# Substitutions in a minibinder against a DsbD N-terminal domain protein

The binder covers a surface made mostly of loops, where a ridge of tyrosine and proline rings lies beside basic side chains and exposed backbone. This surface belongs to the target, a thiol:disulfide interchange protein DsbD N-terminal domain-containing protein from Terriglobus.

Target sequence: MRFLLAMLLTVLPVVQTQQIEGAPAVNKPKGHVVFVPEAQVIAANKATTLVLHFSVEEGFHINSHTPHSATLIPTKLAVQDDPTANVRTVDFPKGHDYSFAFDPKEKLDVYTGDFALTLHVTAKPGEHTIKGALHYQACDSAACYPPRLLPVEVLFTAK

Starting minibinder, 75 residues: QEPDAVFEFNGLIIAAFIKKETDKEVIGTGIATYEGENWDVFFIYNKDTQIMLVRYLSEEYKKSIQAVYKMKRIK

A model of the two together, with the target as the first chain:
Amino acid sequence: MRFLLAMLLTVLPVVQTQQIEGAPAVNKPKGHVVFVPEAQVIAANKATTLVLHFSVEEGFHINSHTPHSATLIPTKLAVQDDPTANVRTVDFPKGHDYSFAFDPKEKLDVYTGDFALTLHVTAKPGEHTIKGALHYQACDSAACYPPRLLPVEVLFTAK
Amino acid sequence: QEPDAVFEFNGLIIAAFIKKETDKEVIGTGIATYEGENWDVFFIYNKDTQIMLVRYLSEEYKKSIQAVYKMKRIK
Repeated sequence: MRFLLAMLLTVLPVVQTQQIEGAPAVNKPKGHVVFVPEAQVIAANKATTLVLHFSVEEGFHINSHTPHSATLIPTKLAVQDDPTANVRTVDFPKGHDYSFAFDPKEKLDVYTGDFALTLHVTAKPGEHTIKGALHYQACDSAACYPPRLLPVEVLFTAK
Repeated sequence: QEPDAVFEFNGLIIAAFIKKETDKEVIGTGIATYEGENWDVFFIYNKDTQIMLVRYLSEEYKKSIQAVYKMKRIK
């Protein structure tokens, strides 16, 4: 489809790497969670950290990385292997209690608003892009929506 | 292929392929679309209450994920 791709990719050049359908019109988060990209500088050839910032849309919540029930969809980060930038572990923050009004006895462990993940990484000198995806399921007060993948690109320089 | 029915809740669209229909229920499979992405689903829809039980099949979590919606039938 030679025409539709060129017409739909004009909002921000760096964020349109996966234009499938529709164009963002008003910076509204797609899928109720956004990744806040940030170029970082770290030491090369040393164990160090990168911080990934996310924001959950107001009125929504996602499960923590460690939900209280095995039937719930945990928030997870999948990281693509990269021989020049090794991610050893991903630290997730502690969630907080939440209950739906219709079931106040069941306590969920959730993220709302801003949250951050910490990547423990060792990278060779140079420019890097770590590619991954945040796996999550967003719910409002009425329903839980289909589980989604949020693509993540972590730009950094190791020197 | 054209769907047999279409259901909607708050921007979630289920294009349904009906496997069984009674005077009380519609049972089938479908494709859920939400904000530009698709999921394979199994559903049971109650015609009297308009409540749909939906199962999303997830290879990522190797299990079905259940959700409940009050659906409007739009086709």

The binder's Phe9, Leu12, Tyr34, Trp39 and Tyr56 gather around target Tyr145, Pro146 and Pro147, while its Glu37 pairs with target Arg148. Below, residues belong to the binder unless marked as the target's. All structures are computer models, and every effect on binding is predicted from them rather than measured.

Each mutant is built on the current lead, initially the starting design, and its substitutions carry forward only if it takes over that role.

## Phenylalanine in place of Tyr56

Tyr56, on strand 5, rests against target Pro146 and Pro147. In this model, phenylalanine appears to leave the binder worse at binding. No reliable pose emerges to explain why, although the missing hydroxyl is the only chemical difference.

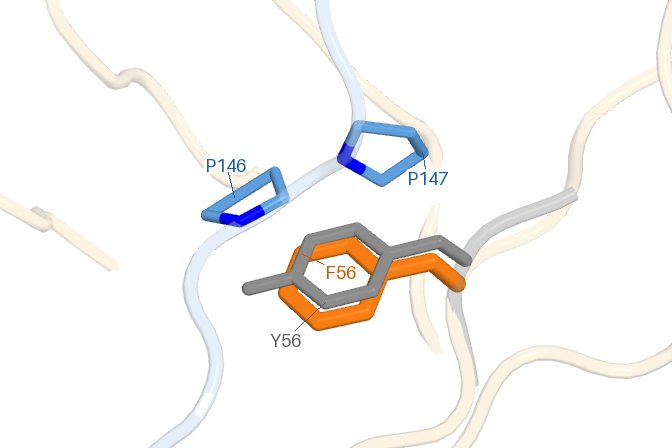
Phenylalanine (orange) in place of Tyr56 (gray), with target Pro146 and Pro147 in blue. Throughout, dashed lines are the polar contacts of just the one model drawn; some don't hold up in repeat predictions, and the text doesn't count them.

## Leucine in place of Tyr34, methionine in place of Val68

Tyr34, on strand 3, hydrogen-bonds to target His32 and Arg148 and covers target Tyr145 and Pro146. Val68, on strand 6, grazes target Ala143. Against the current lead, this mutant is predicted to bind more weakly. Its pose is uncertain, and neither substitution can be blamed alone.

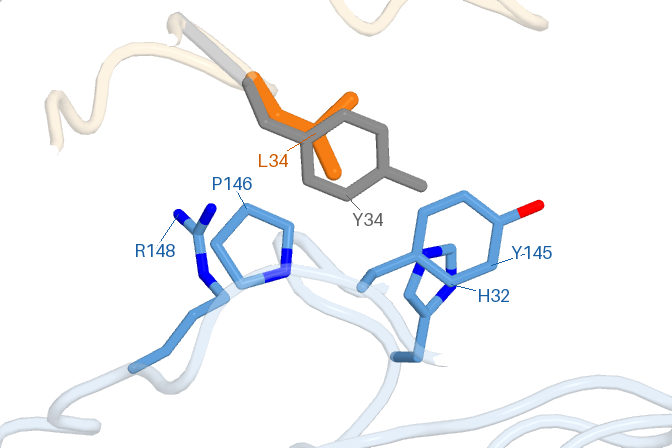
Leucine in place of Tyr34, overlaid on the earlier pose beside target His32, Tyr145, Pro146 and Arg148.

## Glutamine in place of Tyr34, tyrosine in place of Trp39

Like Tyr34, Trp39 on strand 4 touches target Pro146 and Arg148; it also hydrogen-bonds to the backbone of target Pro147. In this binder, the pair of substitutions reduces predicted binding. No dependable pose results, but losing ring surface around the target's prolines is a plausible cause.

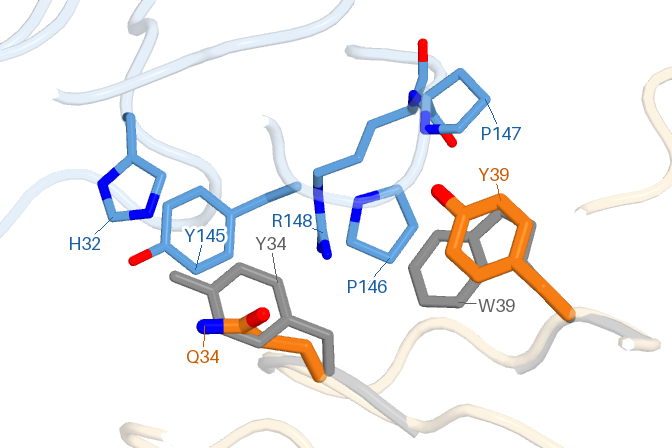
Glutamine and tyrosine in place of Tyr34 and Trp39, overlaid on the earlier pose near target His32 and Tyr145 to Arg148.

## Aspartate in place of Tyr69

Tyr69, on strand 6, lies against target Ala143 and hydrogen-bonds to the backbone of target Cys144. Following this substitution, the binder is expected to bind far more tightly, and the mutant becomes the current lead.

Asp69 meets target Phe102 and Ala142, forming a backbone-to-backbone hydrogen bond with the latter. The pose shifts: Ser64 reaches target Ile73, Ile65 pairs backbones with target Thr71, and Gln66 leans on target Gln137. A smaller side chain may let this whole stretch settle against the target.

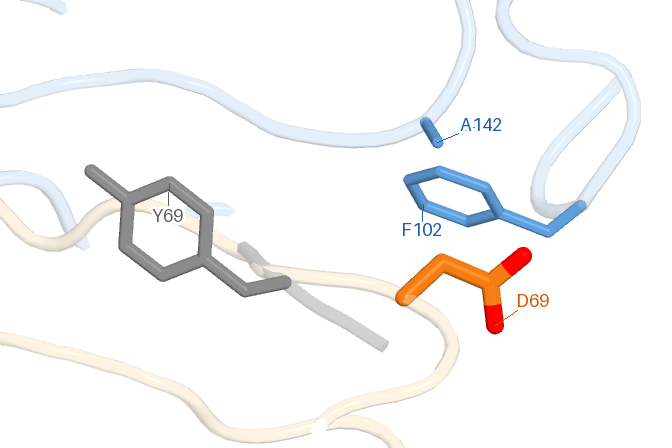
Aspartate in place of Tyr69, both shown in the new pose beside target Phe102 and Ala142.

## Tyrosine in place of Ala67

Ala67, on strand 6, touches target Phe102 and pairs backbones with target Cys144. After the substitution, the binder likely binds as before in the model, so the current lead stays. Tyrosine keeps both contacts in a shifted pose, and its ring apparently adds little.

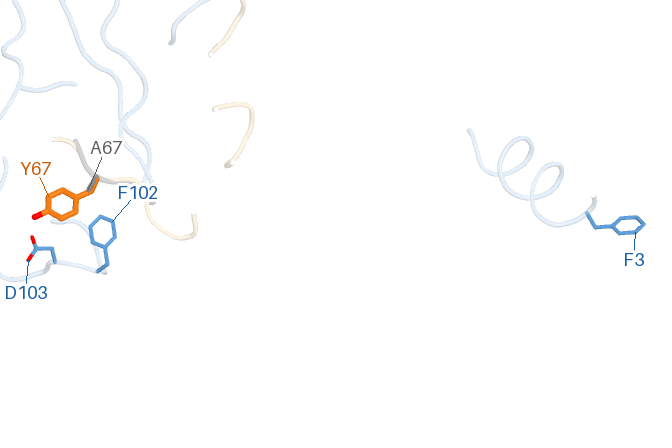
Tyrosine in place of Ala67, with target Phe3, Phe102 and Asp103.

## Arginine in place of Tyr56

Tyr56 still sits against target Pro146 and Pro147. Arginine here seems to hurt predicted binding severely. The model cannot place the mutant with confidence; a flexible, charged chain is probably a poor replacement for an aromatic face against proline.

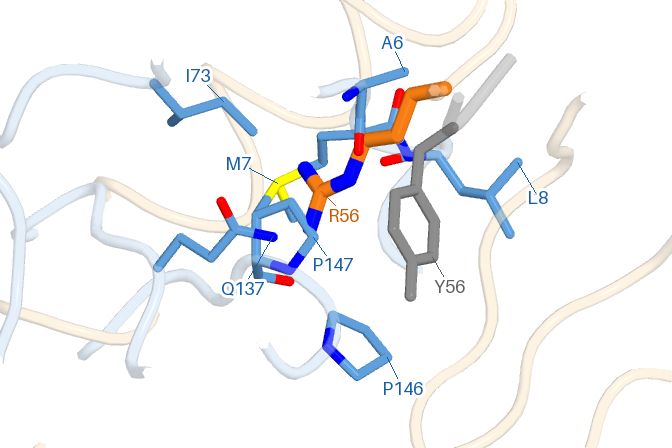
Arginine in place of Tyr56, overlaid on the earlier pose near target Ile73, Gln137, Pro146 and Pro147.

## Asparagine in place of Tyr56, leucine in place of Ile65

Tyr56 covers the target's proline pair, while the loop residue Ile65 bonds through its backbone to target Thr71. In this model, the two substitutions appear to leave the binder far worse at binding. The pose is unreliable. Losing Tyr56 fits the earlier results, though leucine may contribute.

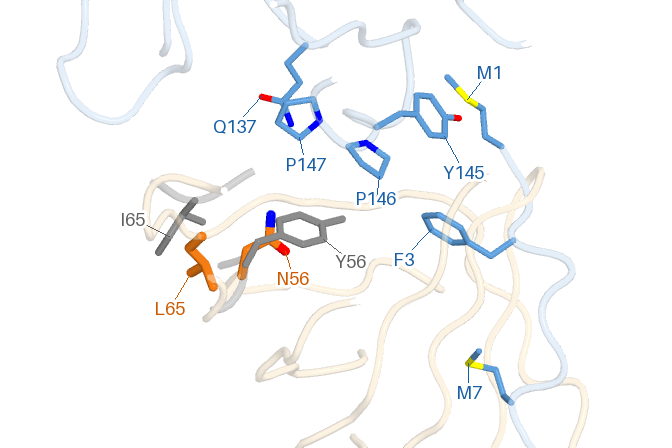
Asparagine and leucine in place of Tyr56 and Ile65, with target residues including Gln137, Pro146 and Pro147.

## Phenylalanine in place of Ile65

Ile65 holds target Thr71 by a backbone hydrogen bond. Set side by side, mutant and current lead are predicted to bind about equally, so isoleucine stays. Phe65 only brushes target Thr71, but the shifted pose adds a hydrogen bond from Trp39 to target Pro147 and a salt bridge from Glu60 to target Lys76, which may compensate.

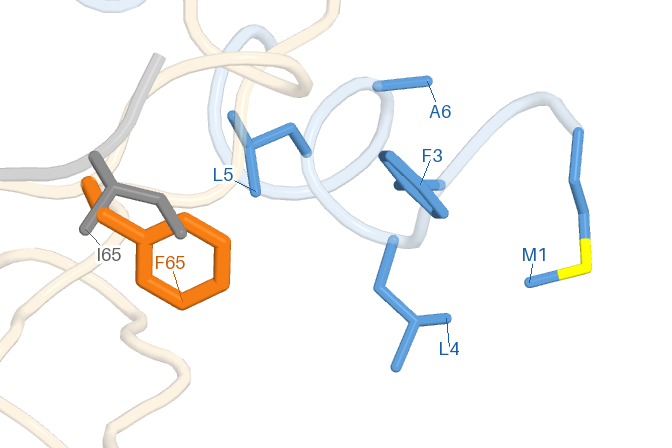
Phenylalanine in place of Ile65, with target Met1 and Phe3 to Ala6.

## Alanine in place of Asp40, isoleucine in place of Tyr61

Asp40, on strand 4, has no lasting target contact; Tyr61, in a loop, rests on target Ile73 and Pro147. Together, the substitutions reduce computed binding. Ile61 keeps both partners, but the pose moves and the hydrogen bonds from Glu60 to target His135 and Ile65 to target Thr71 disappear. Either substitution could be responsible.

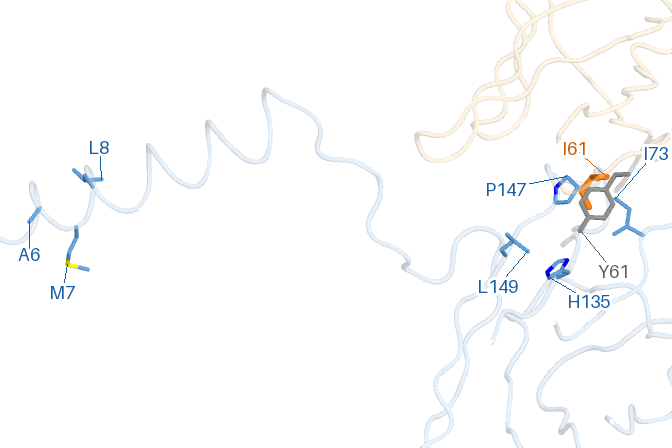
Isoleucine in place of Tyr61, with target residues including Ile73, His135 and Pro147.

## Aspartate in place of Glu37

Glu37, on strand 4, forms a salt bridge with target Arg148. Following the substitution, the binder is expected to bind more tightly, making this the current lead. Asp37 pairs with both target Lys30 and Arg148, and in the shifted pose Trp39 gains contacts with target Pro147 and Arg148. Being one methylene shorter may position the carboxylate to serve both positive charges.

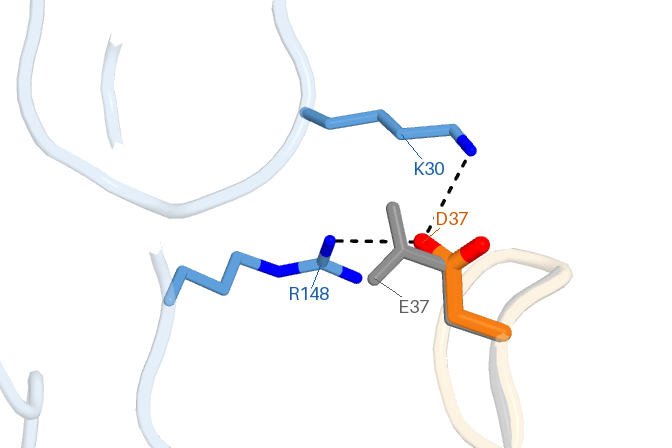
Aspartate in place of Glu37, both shown in the new pose with target Lys30 and Arg148.

## Threonine in place of Tyr34

Tyr34 touches target His32, Tyr145, Pro146 and Arg148. After this substitution, the modelled binder likely binds far more loosely. Thr34 retains target Pro146 and the backbone hydrogen bond to target Arg148, but seems too short to reach the other two partners.

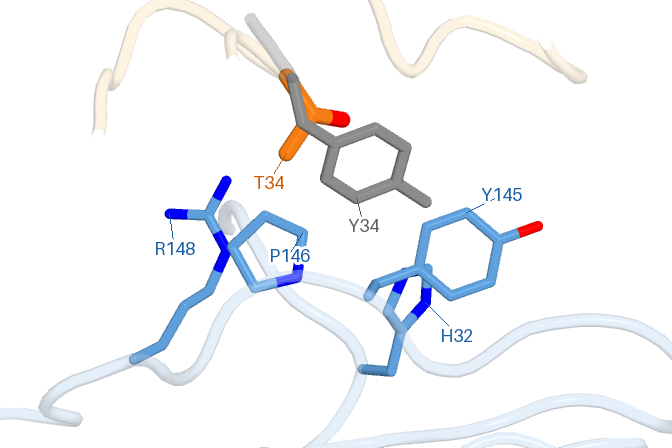
Threonine in place of Tyr34, with target His32, Tyr145, Pro146 and Arg148.

## Methionine in place of Asn10

Asn10, in a loop, hydrogen-bonds to target Tyr145. Methionine seems to hurt predicted binding greatly. The pose shifts and Met10 merely skims that tyrosine, suggesting that a hydrophobic chain cannot replace the amide's hydrogen bond.

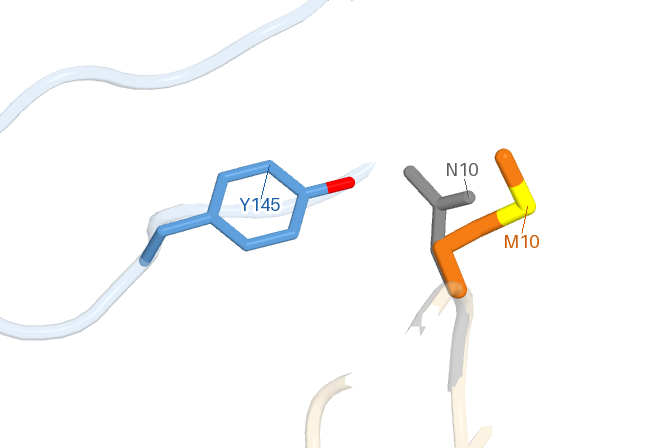
Methionine in place of Asn10, both shown in the new pose beside target Tyr145.

## Proline in place of Ala67

Ala67 contacts target Phe102 and the backbone of target Cys144. In this model, proline appears to leave the binder far better at binding, and the mutant becomes the current lead.

Pro67 touches both target Phe100 and Phe102, and Ile65 now rests on target Thr71. The backbone bond survives, since proline lacks an amide hydrogen but can still accept through its carbonyl. Its ring probably suits the aromatic pair and may also stiffen this segment.

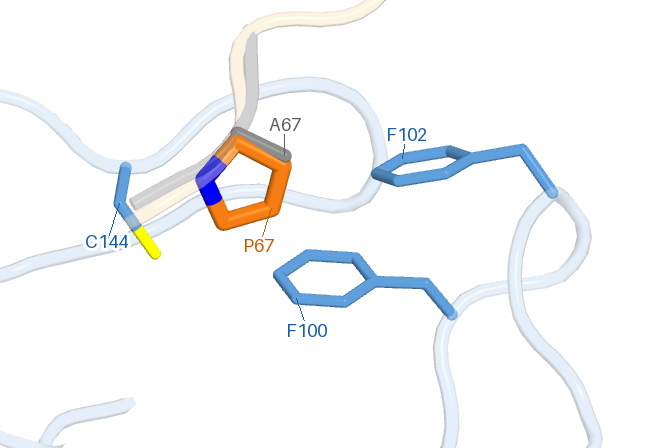
Proline in place of Ala67, with target Phe100, Phe102 and Cys144.

## Tyrosine in place of Asp37

Asp37 bridges target Lys30 and Arg148. Compared with the current lead, the tyrosine mutant is predicted to bind more weakly. Its ring lies against target Arg148, but both salt bridges vanish and Glu35 lets go of target Lys30. Charge appears more useful here than bulk.

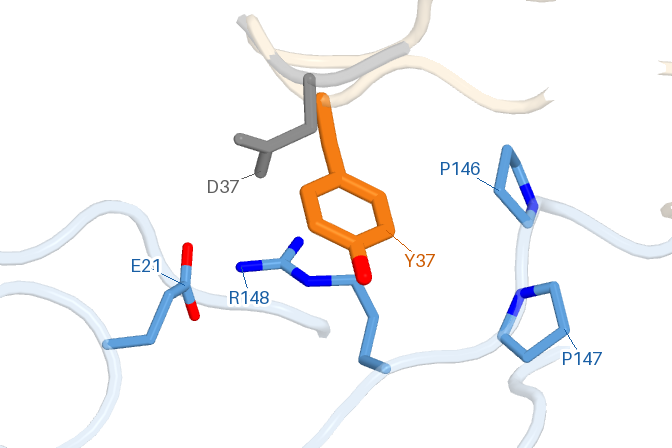
Tyrosine in place of Asp37, both shown in the new pose with target Glu21 and Pro146 to Arg148.

## Isoleucine in place of Tyr34

Tyr34 combines packing against the target's ridge with hydrogen bonds to target His32 and Arg148. In this binder, isoleucine sharply reduces predicted binding. Ile34 still touches target Tyr145 and Pro146 but makes neither hydrogen bond, and neighbouring Glu35 loses contacts too. Hydrophobic packing alone seems insufficient.

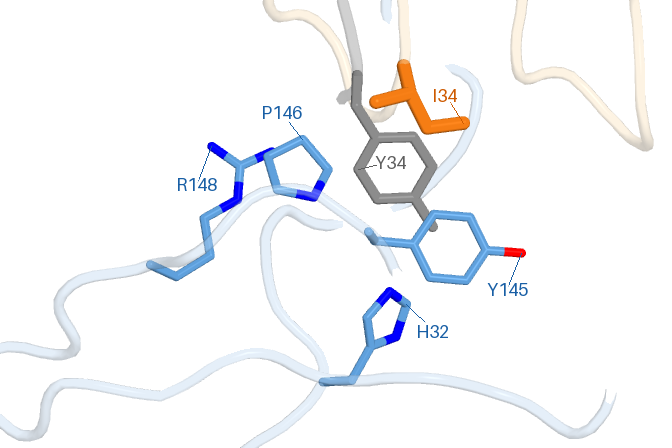
Isoleucine in place of Tyr34, with target His32, Tyr145, Pro146 and Arg148.

## Tryptophan in place of Ser64

Ser64, in a loop, touches target Ile73. Following this substitution, the binder is expected to bind far less tightly. Trp64 makes contacts from target Ala70 through Pro74, yet Ile65 loses target Thr71 and Trp39 loses its hydrogen bond to target Pro147. The large ring probably gains its contacts at the expense of more valuable ones.

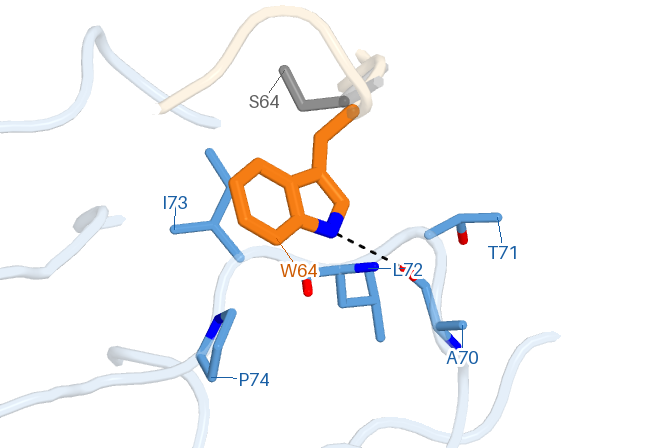
Tryptophan in place of Ser64, both shown in the new pose along target Ala70 to Pro74.

## Arginine in place of Glu60, serine in place of Gln66

Glu60, in a loop, hydrogen-bonds to target His135. Gln66, on strand 6, contacts target Thr71, Ile73, Gln137 and Cys144. After both substitutions, the modelled binder likely binds tighter, and it becomes the current lead.

Arg60 both bonds to and leans on target His135, while Ser66 keeps only a hydrogen bond to target Gln137. Tyr56 gains packing against target Tyr145, as does Pro67 against target Cys144. Serine may allow a closer fit, but the two effects are not separated.

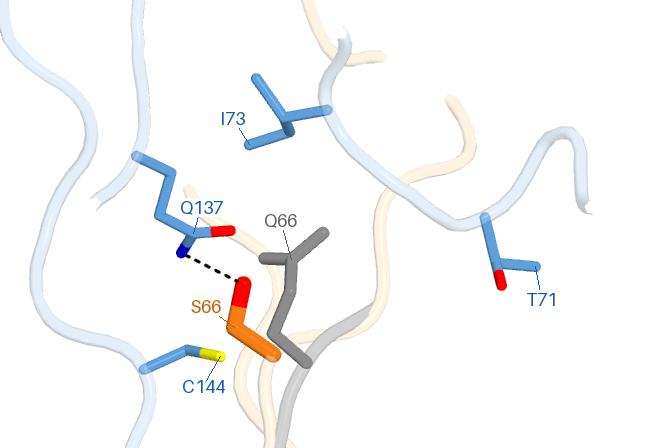
Serine in place of Gln66, with target Thr71, Ile73, Gln137 and Cys144.

## Glutamate in place of Arg60, asparagine in place of Asp69

Arg60 contacts target His135, and Asp69 contacts target Phe102 and Ala142. The pair of substitutions seems roughly neutral for predicted binding, so the current lead stays. Both new residues keep the old contacts, although Ile51 and Tyr56 lose some packing. Unless opposing effects cancel, neither position depends on a particular charge.

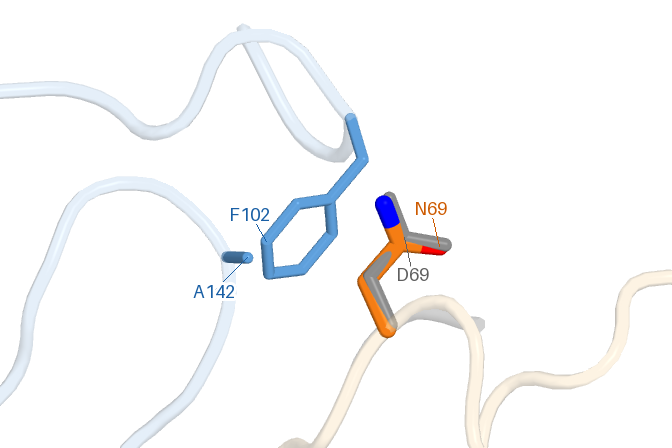
Asparagine in place of Asp69, both shown in the new pose with target Phe102 and Ala142.

## The final design and what the target favors

The best design carries Asp37, Arg60, Ser66, Pro67 and Asp69. It has a confidently modelled interface and is predicted to bind far better than the starting design.

Final sequence: QEPDAVFEFNGLIIAAFIKKETDKEVIGTGIATYEGDNWDVFFIYNKDTQIMLVRYLSERYKKSISPVDKMKRIK

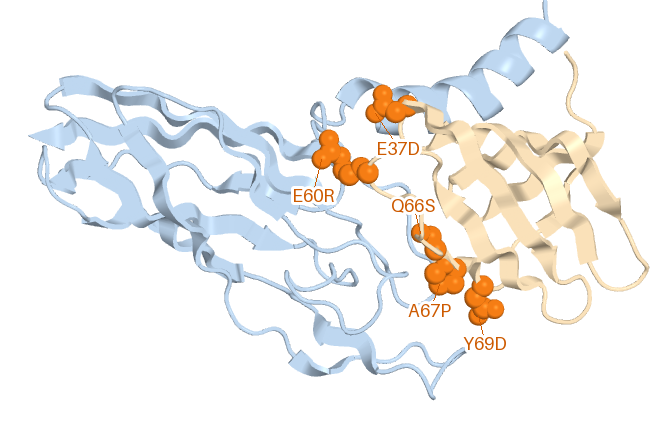
The final complex, with the target pale blue, the binder pale orange and the substituted side chains as orange spheres.

The predictions favor an aromatic cradle around target Tyr145 to Pro147. Tyrosine outperforms every alternative tried at binder positions 34 and 56, with Asn10 supplying a hydrogen bond alongside. Trp39 belongs to this cradle, though it is never changed alone. Nearby, a short acidic side chain at position 37 best suits target Lys30 and Arg148.

Along binder positions 64 to 69, the predictions favor mostly compact residues that accommodate backbone pairing with the target: serine at 64, proline at 67 against the target's two phenylalanines, and aspartate or probably asparagine at 69. Serine at 66 is favored in combination with arginine at 60.

They argue against removing the cradle's rings or hydrogen-bonding groups, giving up the charge at 37, or crowding position 64. Aromatic rings at 65 and 67 bring no predicted benefit, so fit appears to matter more on this surface than side-chain size.